Mutating an antibody Fv against an Acinetobacter DUF4143 protein

The target, a DUF4143 domain-containing protein from Acinetobacter (possibly a single domain): MKTIEELGILFSSHKYRFYNEKDLQLAIEQMFIANEIPYEREVRLSNKDIIDFTVELDVGKVGVELKIDGARNALLRQINRYLSHDSIKALYVVGTPYWVNNIPIQLNNKFIYRHRILVGVF

The starting antibody Fv: VH: QVQLVQSGAEVKKPGASVKVSCKAFGYTFTSSIIHWVRQAPGQGLEWVGWINPKSGKTNYAQKFQGRVTMTRDTSISTAYMELSRLRSDDTAVYYCARMNYDDDDEDDGDYWGQGTMVTVSS VL: DIQMTQSPSSVSASVGDRVTIACRASQSVDIFANWYQQRPGKAPQLLIYAADELESGVPSRFSGSGSGTDFTLTINSLQPEDFATYYCQQTFTDPYTFGGGTKLEIK

In silico complex, binder last:
Amino acid sequence: MKTIEELGILFSSHKYRFYNEKDLQLAIEQMFIANEIPYEREVRLSNKDIIDFTVELDVGKVGVELKIDGARNALLRQINRYLSHDSIKALYVVGTPYWVNNIPIQLNNKFIYRHRILVGVF
Amino acid sequence: QVQLVQSGAEVKKPGASVKVSCKAFGYTFTSSIIHWVRQAPGQGLEWVGWINPKSGKTNYAQKFQGRVTMTRDTSISTAYMELSRLRSDDTAVYYCARMNYDDDDEDDGDYWGQGTMVTVSS
Amino acid sequence: DIQMTQSPSSVSASVGDRVTIACRASQSVDIFANWYQQRPGKAPQLLIYAADELESGVPSRFSGSGSGTDFTLTINSLQPEDFATYYCQQTFTDPYTFGGGTKLEIK
Repeated sequence: MKTIEELGILFSSHKYRFYNEKDLQLAIEQMFIANEIPYEREVRLSNKDIIDFTVELDVGKVGVELKIDGARNALLRQINRYLSHDSIKALYVVGTPYWVNNIPIQLNNKFIYRHRILVGVF
Repeated sequence: QVQLVQSGAEVKKPGASVKVSCKAFGYTFTSSIIHWVRQAPGQGLEWVGWINPKSGKTNYAQKFQGRVTMTRDTSISTAYMELSRLRSDDTAVYYCARMNYDDDDEDDGDYWGQGTMVTVSS
Repeated sequence: DIQMTQSPSSVSASVGDRVTIACRASQSVDIFANWYQQRPGKAPQLLIYAADELESGVPSRFSGSGSGTDFTLTINSLQPEDFATYYCQQTFTDPYTFGGGTKLEIK
């Protein structure tokens, strides 16, 4: 079972080719499959909260949310909703916007991890 | 329409316990955290804790640890807050509230009960 | 615990005035500060969440700003119904502490 740190290395070790968020989701899913990471896709946490992925890591179930556009503060409100669910132990945000690394590392005593994908031929 | 209806006013002696109820209407009771907030006469608001009605998990402000117990009965959509070993400085209005801070759904605003006055006097 | 310090504790103003109320967190709460209005004898009502998001049904004369430690509630063109006490609250981490309140009195 992988750790948060190992997952972070995997995010940074792969080049992703995509034109939209759906393409990025497919590329990330293929990375999970290739590395035998147990995951679920488009997980409904409530009637209106659907997170892109959940993965089973050493710390438990970790949410993974992908962003290629949008506003930082809108994502923070979305994160706040996701972390309100007891089943989610932590959140990993992976995206291209410049502000991805400017997200707080903790909210409501749960950790938030961030990985910015550099835009281009990746 | 969302509504929280609380039990009636209570007069207690020091050393006693009080149990305040909060019945939810108009939404799926287990879908949202219930917060408890109190307000002593002429004073500001003080957060007491929350309960997750789905899991029964609770979180209390350190000031109330060991004296407060929050429970719920999902069959009647009701949350409870019990405060023991009452002191005169526990005299306050006690509110229950559903605090959803996201506008993705107009039904997900914050909703407060009408408040329950608890008077502790010798 | 994160302390929320409000200023001023009270303010007197006239209808039509612009009023600002400040709230300072003892450490960063990012955008996770709320503002509430409480009329005498009533439960609080949410005005602003996530620092600057207007709650549904709240008049547009109310606005919020800030991030990190410094937050401001602004009421443009004060109306008679705005006579109330205002509270900030941080929702970044437990316990979800409130400011001490600001009583707005109309001259």

The site combined a helical stretch, bearing Arg72, Asn73, Leu76, Arg77, Asn80 and Arg81, with loops carrying Lys48, Asp86, Lys89 and the segment from Asn102 to Asn109. Antibody residues are marked H: for the heavy chain or L: for the light, and target residues have no prefix. Numbering is sequential along each chain.

All structures and binding outcomes here were predicted, and none was measured. Each round mutated the best design so far, called the template, and was compared with it.

Round 1 tested H:Asp102Trp/L:Tyr96Leu. The aspartate had formed a salt bridge with Arg81, and the tyrosine a hydrogen bond with Asn108. Predicted binding was essentially unchanged, and the template stayed. The tryptophan lay against Arg81, while the leucine made no lasting contact, suggesting that neither polar interaction was essential.

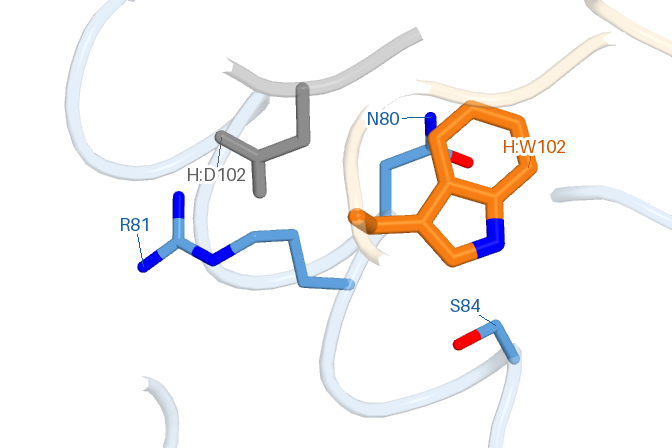
H:Asp102Trp near Asn80, Arg81 and Ser84, with the earlier binder overlaid on the new pose, the old side chain gray, the new orange and target residues blue. In every panel, a dashed line is a polar contact in that particular model; the text goes by what most predictions agree on, which may be fewer bonds.

Round 2 introduced L:Glu53His/L:Thr93His, replacing a glutamate paired with Arg77 and a threonine hydrogen-bonded to Asn109. Predicted affinity fell sharply, and both mutations were dropped. The variant could not be placed reliably on the target, so its contacts offered no explanation.

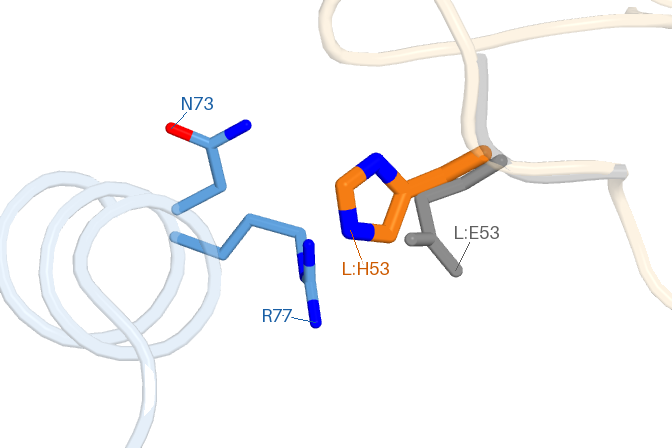
L:Glu53His near Asn73 and Arg77, overlaid on the template's pose.

In round 3, L:Thr93Asn/L:Asp94Thr changed that same threonine and a neighboring aspartate that only grazed Asn109. The variant came out far ahead in the prediction and became the template. L:Asn93 hydrogen-bonded to the backbone of Asn108 and Asn109, and L:Thr94 to Asn109. Elsewhere, H:Lys57 settled against Asp86, near Lys89. An amide can both donate and accept hydrogen bonds, which probably suited this loop's backbone, although either mutation could have supplied the gain.

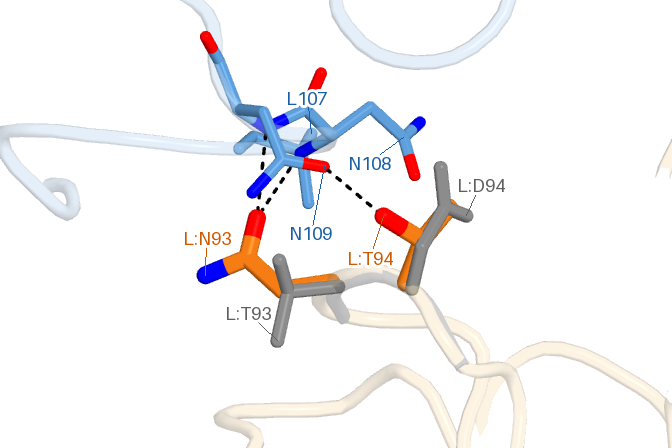
L:Thr93Asn/L:Asp94Thr beside Leu107, Asn108 and Asn109.

Round 4 tried H:Asn100Thr/L:Asp30Glu. The asparagine had no stable contact, whereas the aspartate bridged to Arg72 and rested against Pro104. Predicted binding was greatly reduced, so the template was kept. L:Glu30 retained those partners and reached Leu76, and H:Thr100 stayed unengaged. However, H:Asp102 lost its salt bridge to Arg81, and L:Ala50 and L:Glu53 their packing against Arg77. The longer acid may have nudged the antibody out of position.

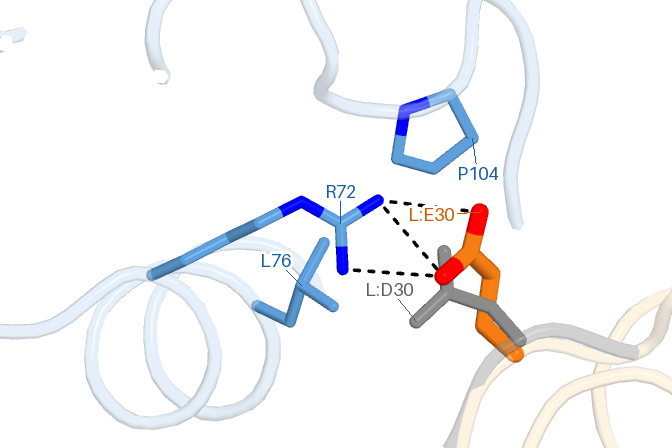
L:Asp30Glu with Arg72, Leu76 and Pro104.

Round 5, H:Asp103Asn/H:Asp105Ile, removed acids near Lys48, the first brushing it and the second lying against it. The prediction showed little difference, and the template stood. Both new residues only skimmed Lys48, while L:Asn93 gained packing against Asn108. These charges apparently contributed little.

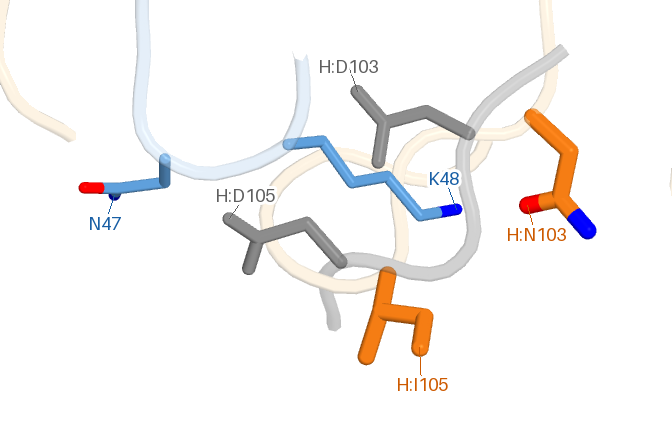
H:Asp103Asn/H:Asp105Ile near Asn47 and Lys48.

Round 6 made L:Asp30Gly/L:Phe92Ala. The aspartate had engaged Arg72 and Pro104, while the phenylalanine covered Pro104 and Leu107 and shared a backbone hydrogen bond with Asn108. The pair came out far behind in the prediction and was discarded. No dependable bound structure emerged. Trimming both side chains plausibly cost a charge pair and much of the nonpolar contact around Pro104.

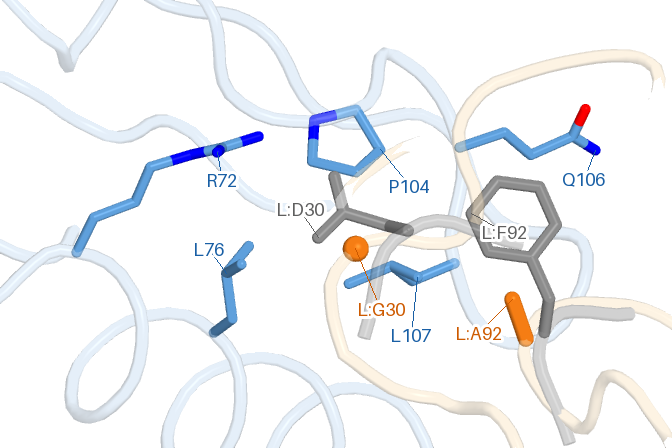
L:Asp30Gly/L:Phe92Ala with Arg72, Leu76, Pro104, Gln106 and Leu107.

In round 7, H:Asn52Lys/L:Phe32Leu replaced an asparagine hydrogen-bonded to Asp86 and a ring seated against Leu76, Asn80 and Leu107. Predicted affinity fell steeply, leaving the template in place. The lysine formed a salt bridge with Asp86 and a hydrogen bond to the Ser84 backbone. The leucine kept Asn80 and Leu107 but lost Leu76, which L:Asp30 now touched. Losing the broad ring may have outweighed the lysine's new bonds, though the lysine could have carried its own cost.

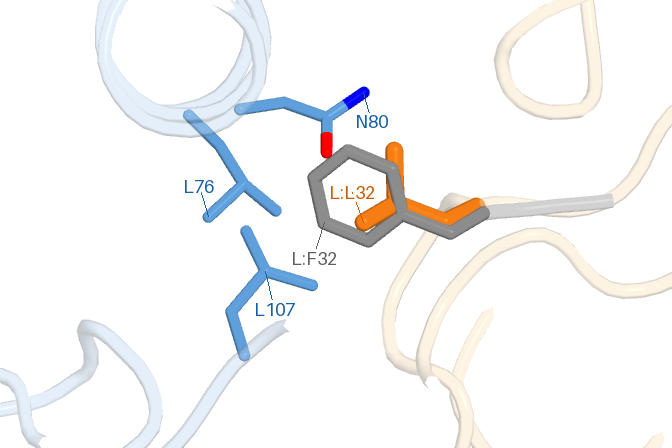
L:Phe32Leu beside Leu76, Asn80 and Leu107.

Round 8, L:Phe32Tyr/L:Asn93His, added a hydroxyl to that ring and replaced the amide holding the backbone of Asn108 and Asn109. Predicted binding was much reduced, and neither mutation was kept. With no trustworthy model of the complex, the cause remained uncertain. The hydroxyl may have fitted poorly near the target's leucines, or histidine may have failed to reproduce the amide's bonds.

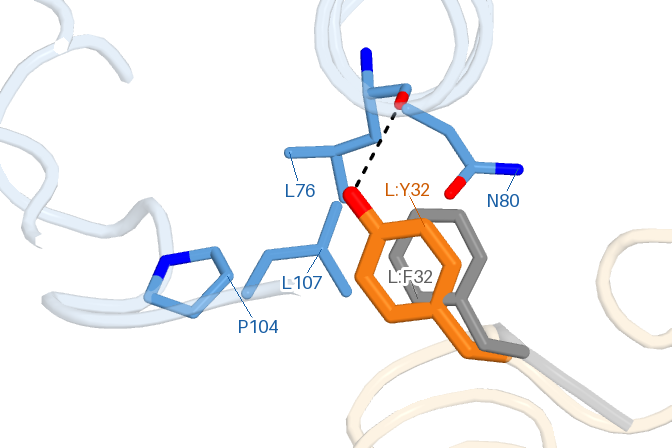
L:Phe32Tyr among Leu76, Asn80, Pro104 and Leu107.

Round 9 tested H:Lys57Arg/H:Tyr101Glu. The lysine had lain against Asp86, close to the like charge of Lys89, and the tyrosine had no consistent partner. The variant finished about level in the prediction and was not adopted. Arginine kept the lysine's neighbors, and glutamate merely brushed Arg77, Asn80 and Arg81, so the interface probably changed little.

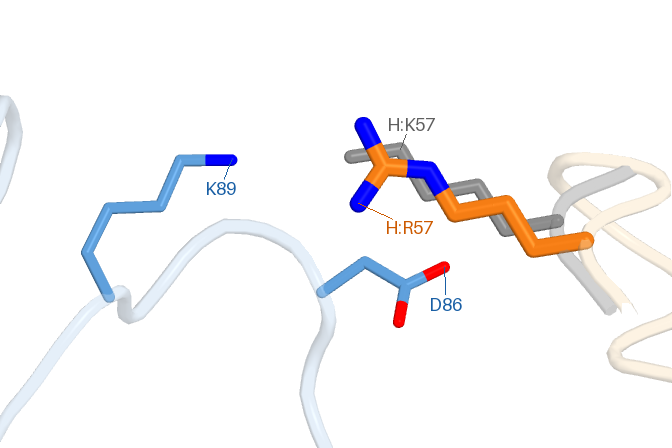
H:Lys57Arg with Asp86 and Lys89.

Round 10 brought H:Asp108Gln/L:Asn93Ser. The aspartate, originally bridged to Lys48, only grazed it in this template, while the asparagine bonded to the backbone of Asn108 and Asn109. Predicted affinity fell, and the template was retained. The glutamine found no steady partner, and the serine scarcely reached Asn108. L:Tyr96 gained packing against Asn108, but H:Asp102 lost its bridge to Arg81. Serine was probably too short to maintain the backbone bonds.

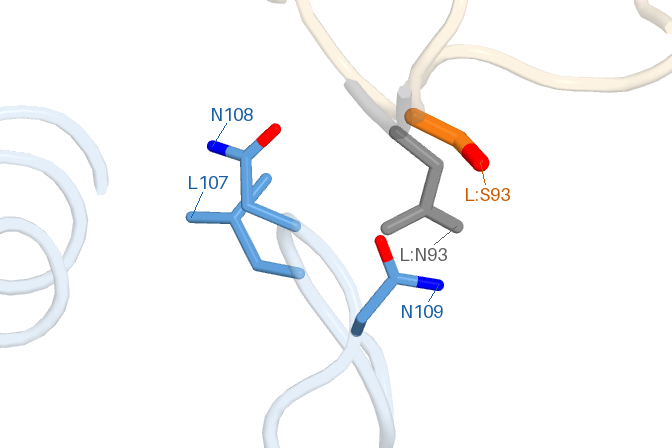
L:Asn93Ser beside Leu107, Asn108 and Asn109.

In round 11, L:Glu53Lys/L:Phe92Ile reversed the charge paired with Arg77 and replaced the ring covering Pro104 and Leu107. Predicted binding was improved, and this variant became the template. L:Lys53 still lay along Arg77 despite their like charges. L:Ile92 gave up Leu107 but kept Pro104 and the backbone bond to Asn108. Meanwhile, L:Asn93 gained packing against Gln106, and L:Thr94 against Asn109. A closer fit along this loop may have compensated for the lost salt bridge, but neither mutation was tested alone.

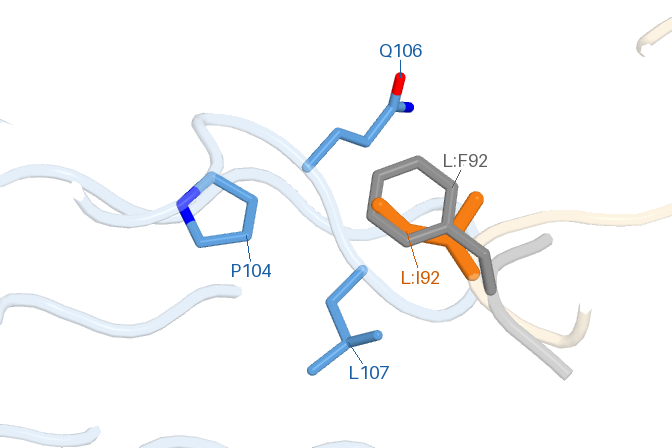
L:Phe92Ile with Pro104, Gln106 and Leu107.

Round 12 tried H:Asn52Lys/L:Ile92Asn, changing the asparagine bonded to Asp86 and the isoleucine that met Pro104 and Asn108. In the prediction it came out far behind, and it was set aside. Its placement on the target was unreliable. A polar amide may have been a poor partner for the proline ring, although H:Lys52 had also featured in round 7's loss.

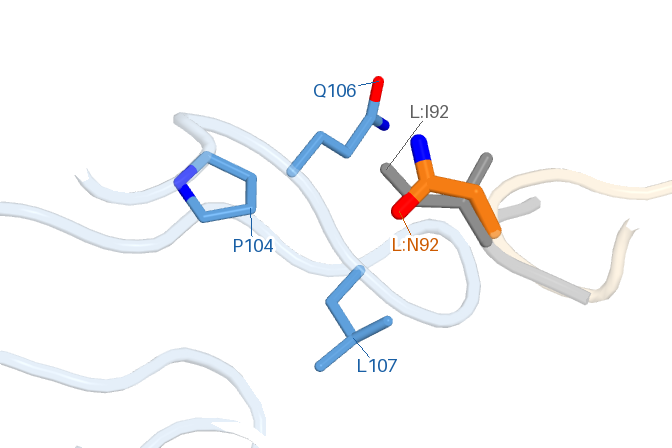
L:Ile92Asn near Pro104, Gln106 and Leu107, overlaid on the template's pose.

Round 13 introduced H:Asp102Lys/L:Phe32Arg. In this template the aspartate paired with Lys48, and the phenylalanine still met Leu76, Asn80 and Leu107. A large fall in predicted affinity left the template as it was. No convincing complex was modelled, but the lysine might have repelled Lys48, and the arginine would have brought charge into a largely nonpolar patch.

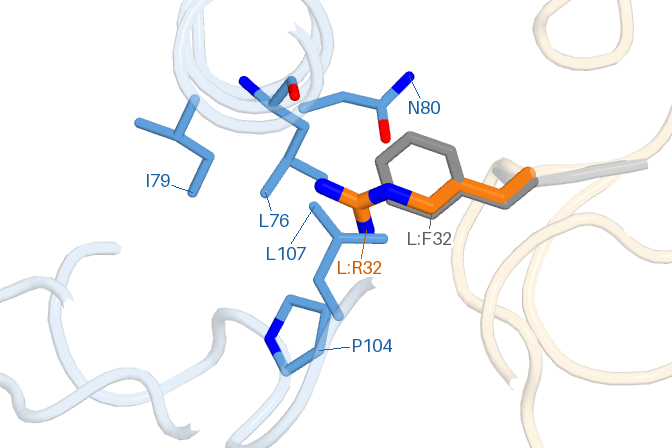
L:Phe32Arg near Leu76, Ile79, Asn80, Pro104 and Leu107, overlaid on the template's pose.

Round 14, H:Asp102Gly/L:Asp30Glu, removed the acid paired with Lys48 and lengthened the one touching Arg72 and Pro104. Predicted binding was sharply reduced, and the pair was dropped. The glycine only brushed Asn80 and Arg81. L:Glu30 again kept its partners and added Leu76, while L:Asn93 lost packing against Gln106 and Asn109. Together with round 4, this suggested that a longer acid could preserve its own salt bridge yet disturb contacts elsewhere.

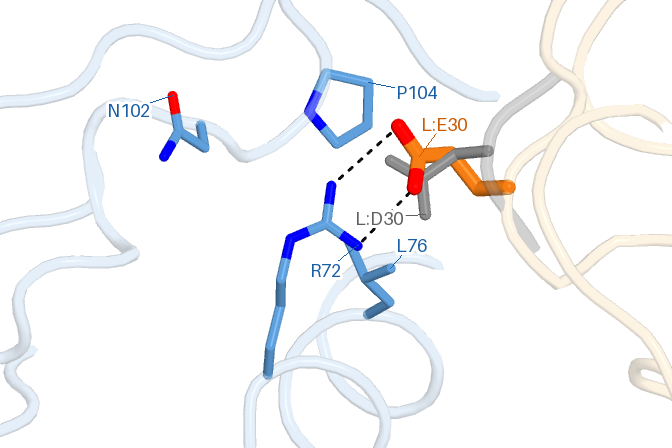
L:Asp30Glu with Arg72, Leu76, Asn102 and Pro104.

In round 15, L:Ile31Leu/L:Lys53Glu altered the side chain lying against Asn73 and Leu76 and restored the original acid beside Arg77. Predicted affinity fell a long way, so the template stayed. The leucine kept the same partners and the glutamate regained its salt bridge, so the contacts did not explain the loss.

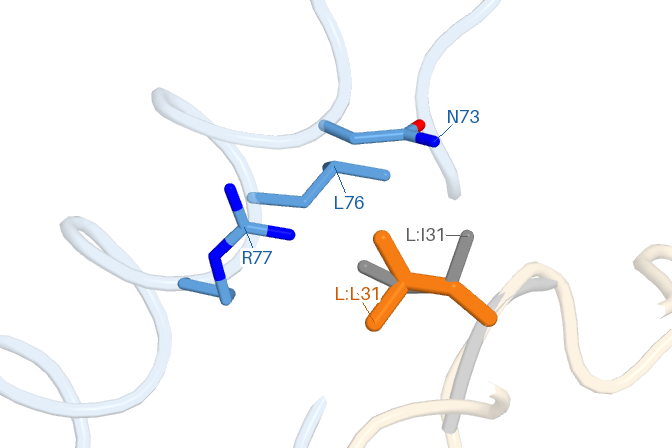
L:Ile31Leu beside Asn73, Leu76 and Arg77.

Round 16 tested H:Ile33Lys/L:Ile92Phe. The heavy-chain isoleucine had no lasting contact, while the light-chain one touched Pro104 and bonded through its backbone to Asn108. Predicted binding was about unchanged, and the template was kept. The lysine hydrogen-bonded to the Ser84 backbone and the phenylalanine recovered Leu107, but the packing that L:Asn93 and L:Thr94 had gained in round 11 disappeared. These gains and losses may have cancelled out.

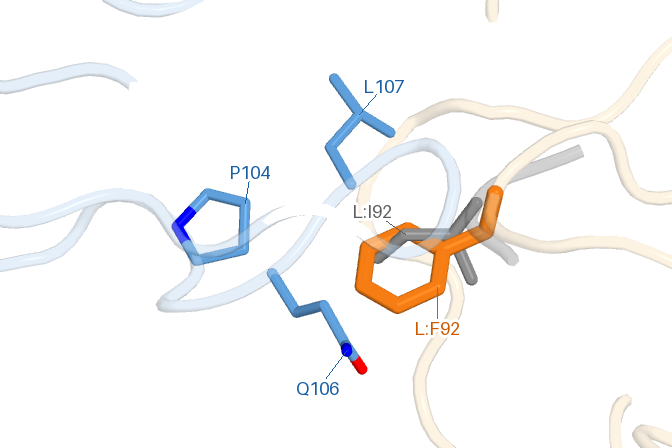
L:Ile92Phe with Pro104, Gln106 and Leu107.

Round 17 made L:Phe32Thr/L:Asn93Glu. The ring had contacted Leu76, Asn80 and Leu107, and the asparagine Gln106, Asn108 and Asn109. The variant came out far behind in the prediction and was not kept. It had no reliable bound arrangement. Threonine was probably too small to replace the ring, and a charged glutamate side chain could not donate hydrogen bonds as the amide could.

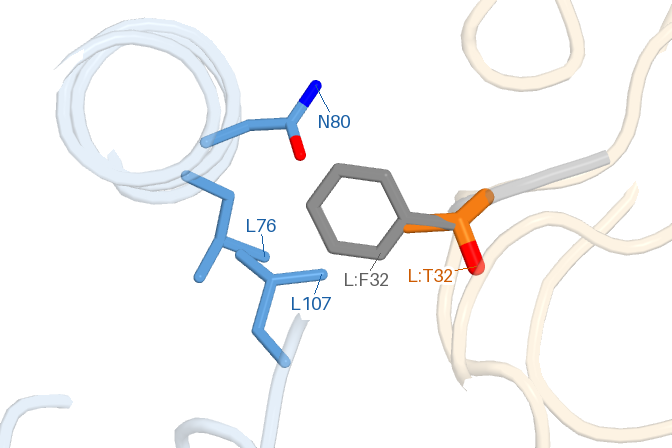
L:Phe32Thr near Leu76, Asn80 and Leu107, overlaid on the template's pose.

The best design overall was the template from round 11, carrying L:Glu53Lys/L:Phe92Ile/L:Thr93Asn/L:Asp94Thr. Its predicted binding was greatly improved over the start, and its interface was modelled with confidence.

Its sequence: VH: QVQLVQSGAEVKKPGASVKVSCKAFGYTFTSSIIHWVRQAPGQGLEWVGWINPKSGKTNYAQKFQGRVTMTRDTSISTAYMELSRLRSDDTAVYYCARMNYDDDDEDDGDYWGQGTMVTVSS VL: DIQMTQSPSSVSASVGDRVTIACRASQSVDIFANWYQQRPGKAPQLLIYAADKLESGVPSRFSGSGSGTDFTLTINSLQPEDFATYYCQQTINTPYTFGGGTKLEIK

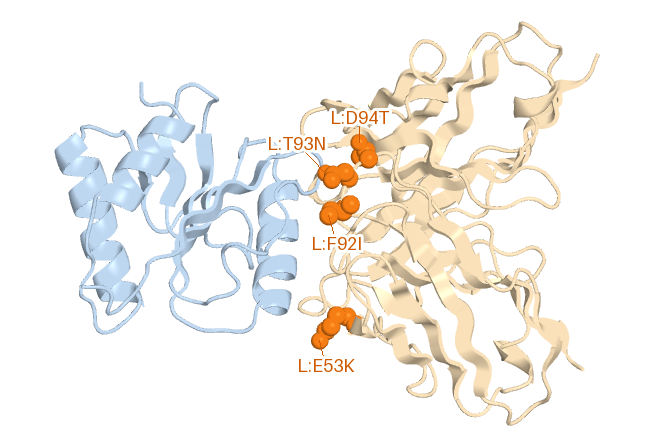
The whole final complex, with the target pale blue, the antibody pale orange and side chains that differ from the start as orange spheres.

The predictions favored an interface carried mainly by the light chain, although paired mutations left each position's role an inference. Against the patch formed by Leu76, Pro104 and Leu107, they favored nonpolar side chains of particular shapes: L:Ile31, L:Phe32, and isoleucine or phenylalanine at L:92. Along the loop from Gln106 to Asn109, they favored neutral hydrogen-bonding residues, L:Asn93 and L:Thr94. The short acid L:Asp30 suited Arg72, and H:Asn52 suited Asp86. Opposite charges were not always needed, since the best design placed L:Lys53 beside Arg77, and several acids in the third heavy-chain loop could be replaced with little predicted effect.

The changes to avoid, on these predictions, were replacing L:Phe32, putting a small or polar residue at L:92, exchanging L:Asn93 for histidine, serine or glutamate, and placing lysine at H:52. Even the conservative L:Asp30Glu and L:Ile31Leu appeared only in variants with much lower predicted affinity, so at the center of this site, length and shape seemed to matter as well as chemical class.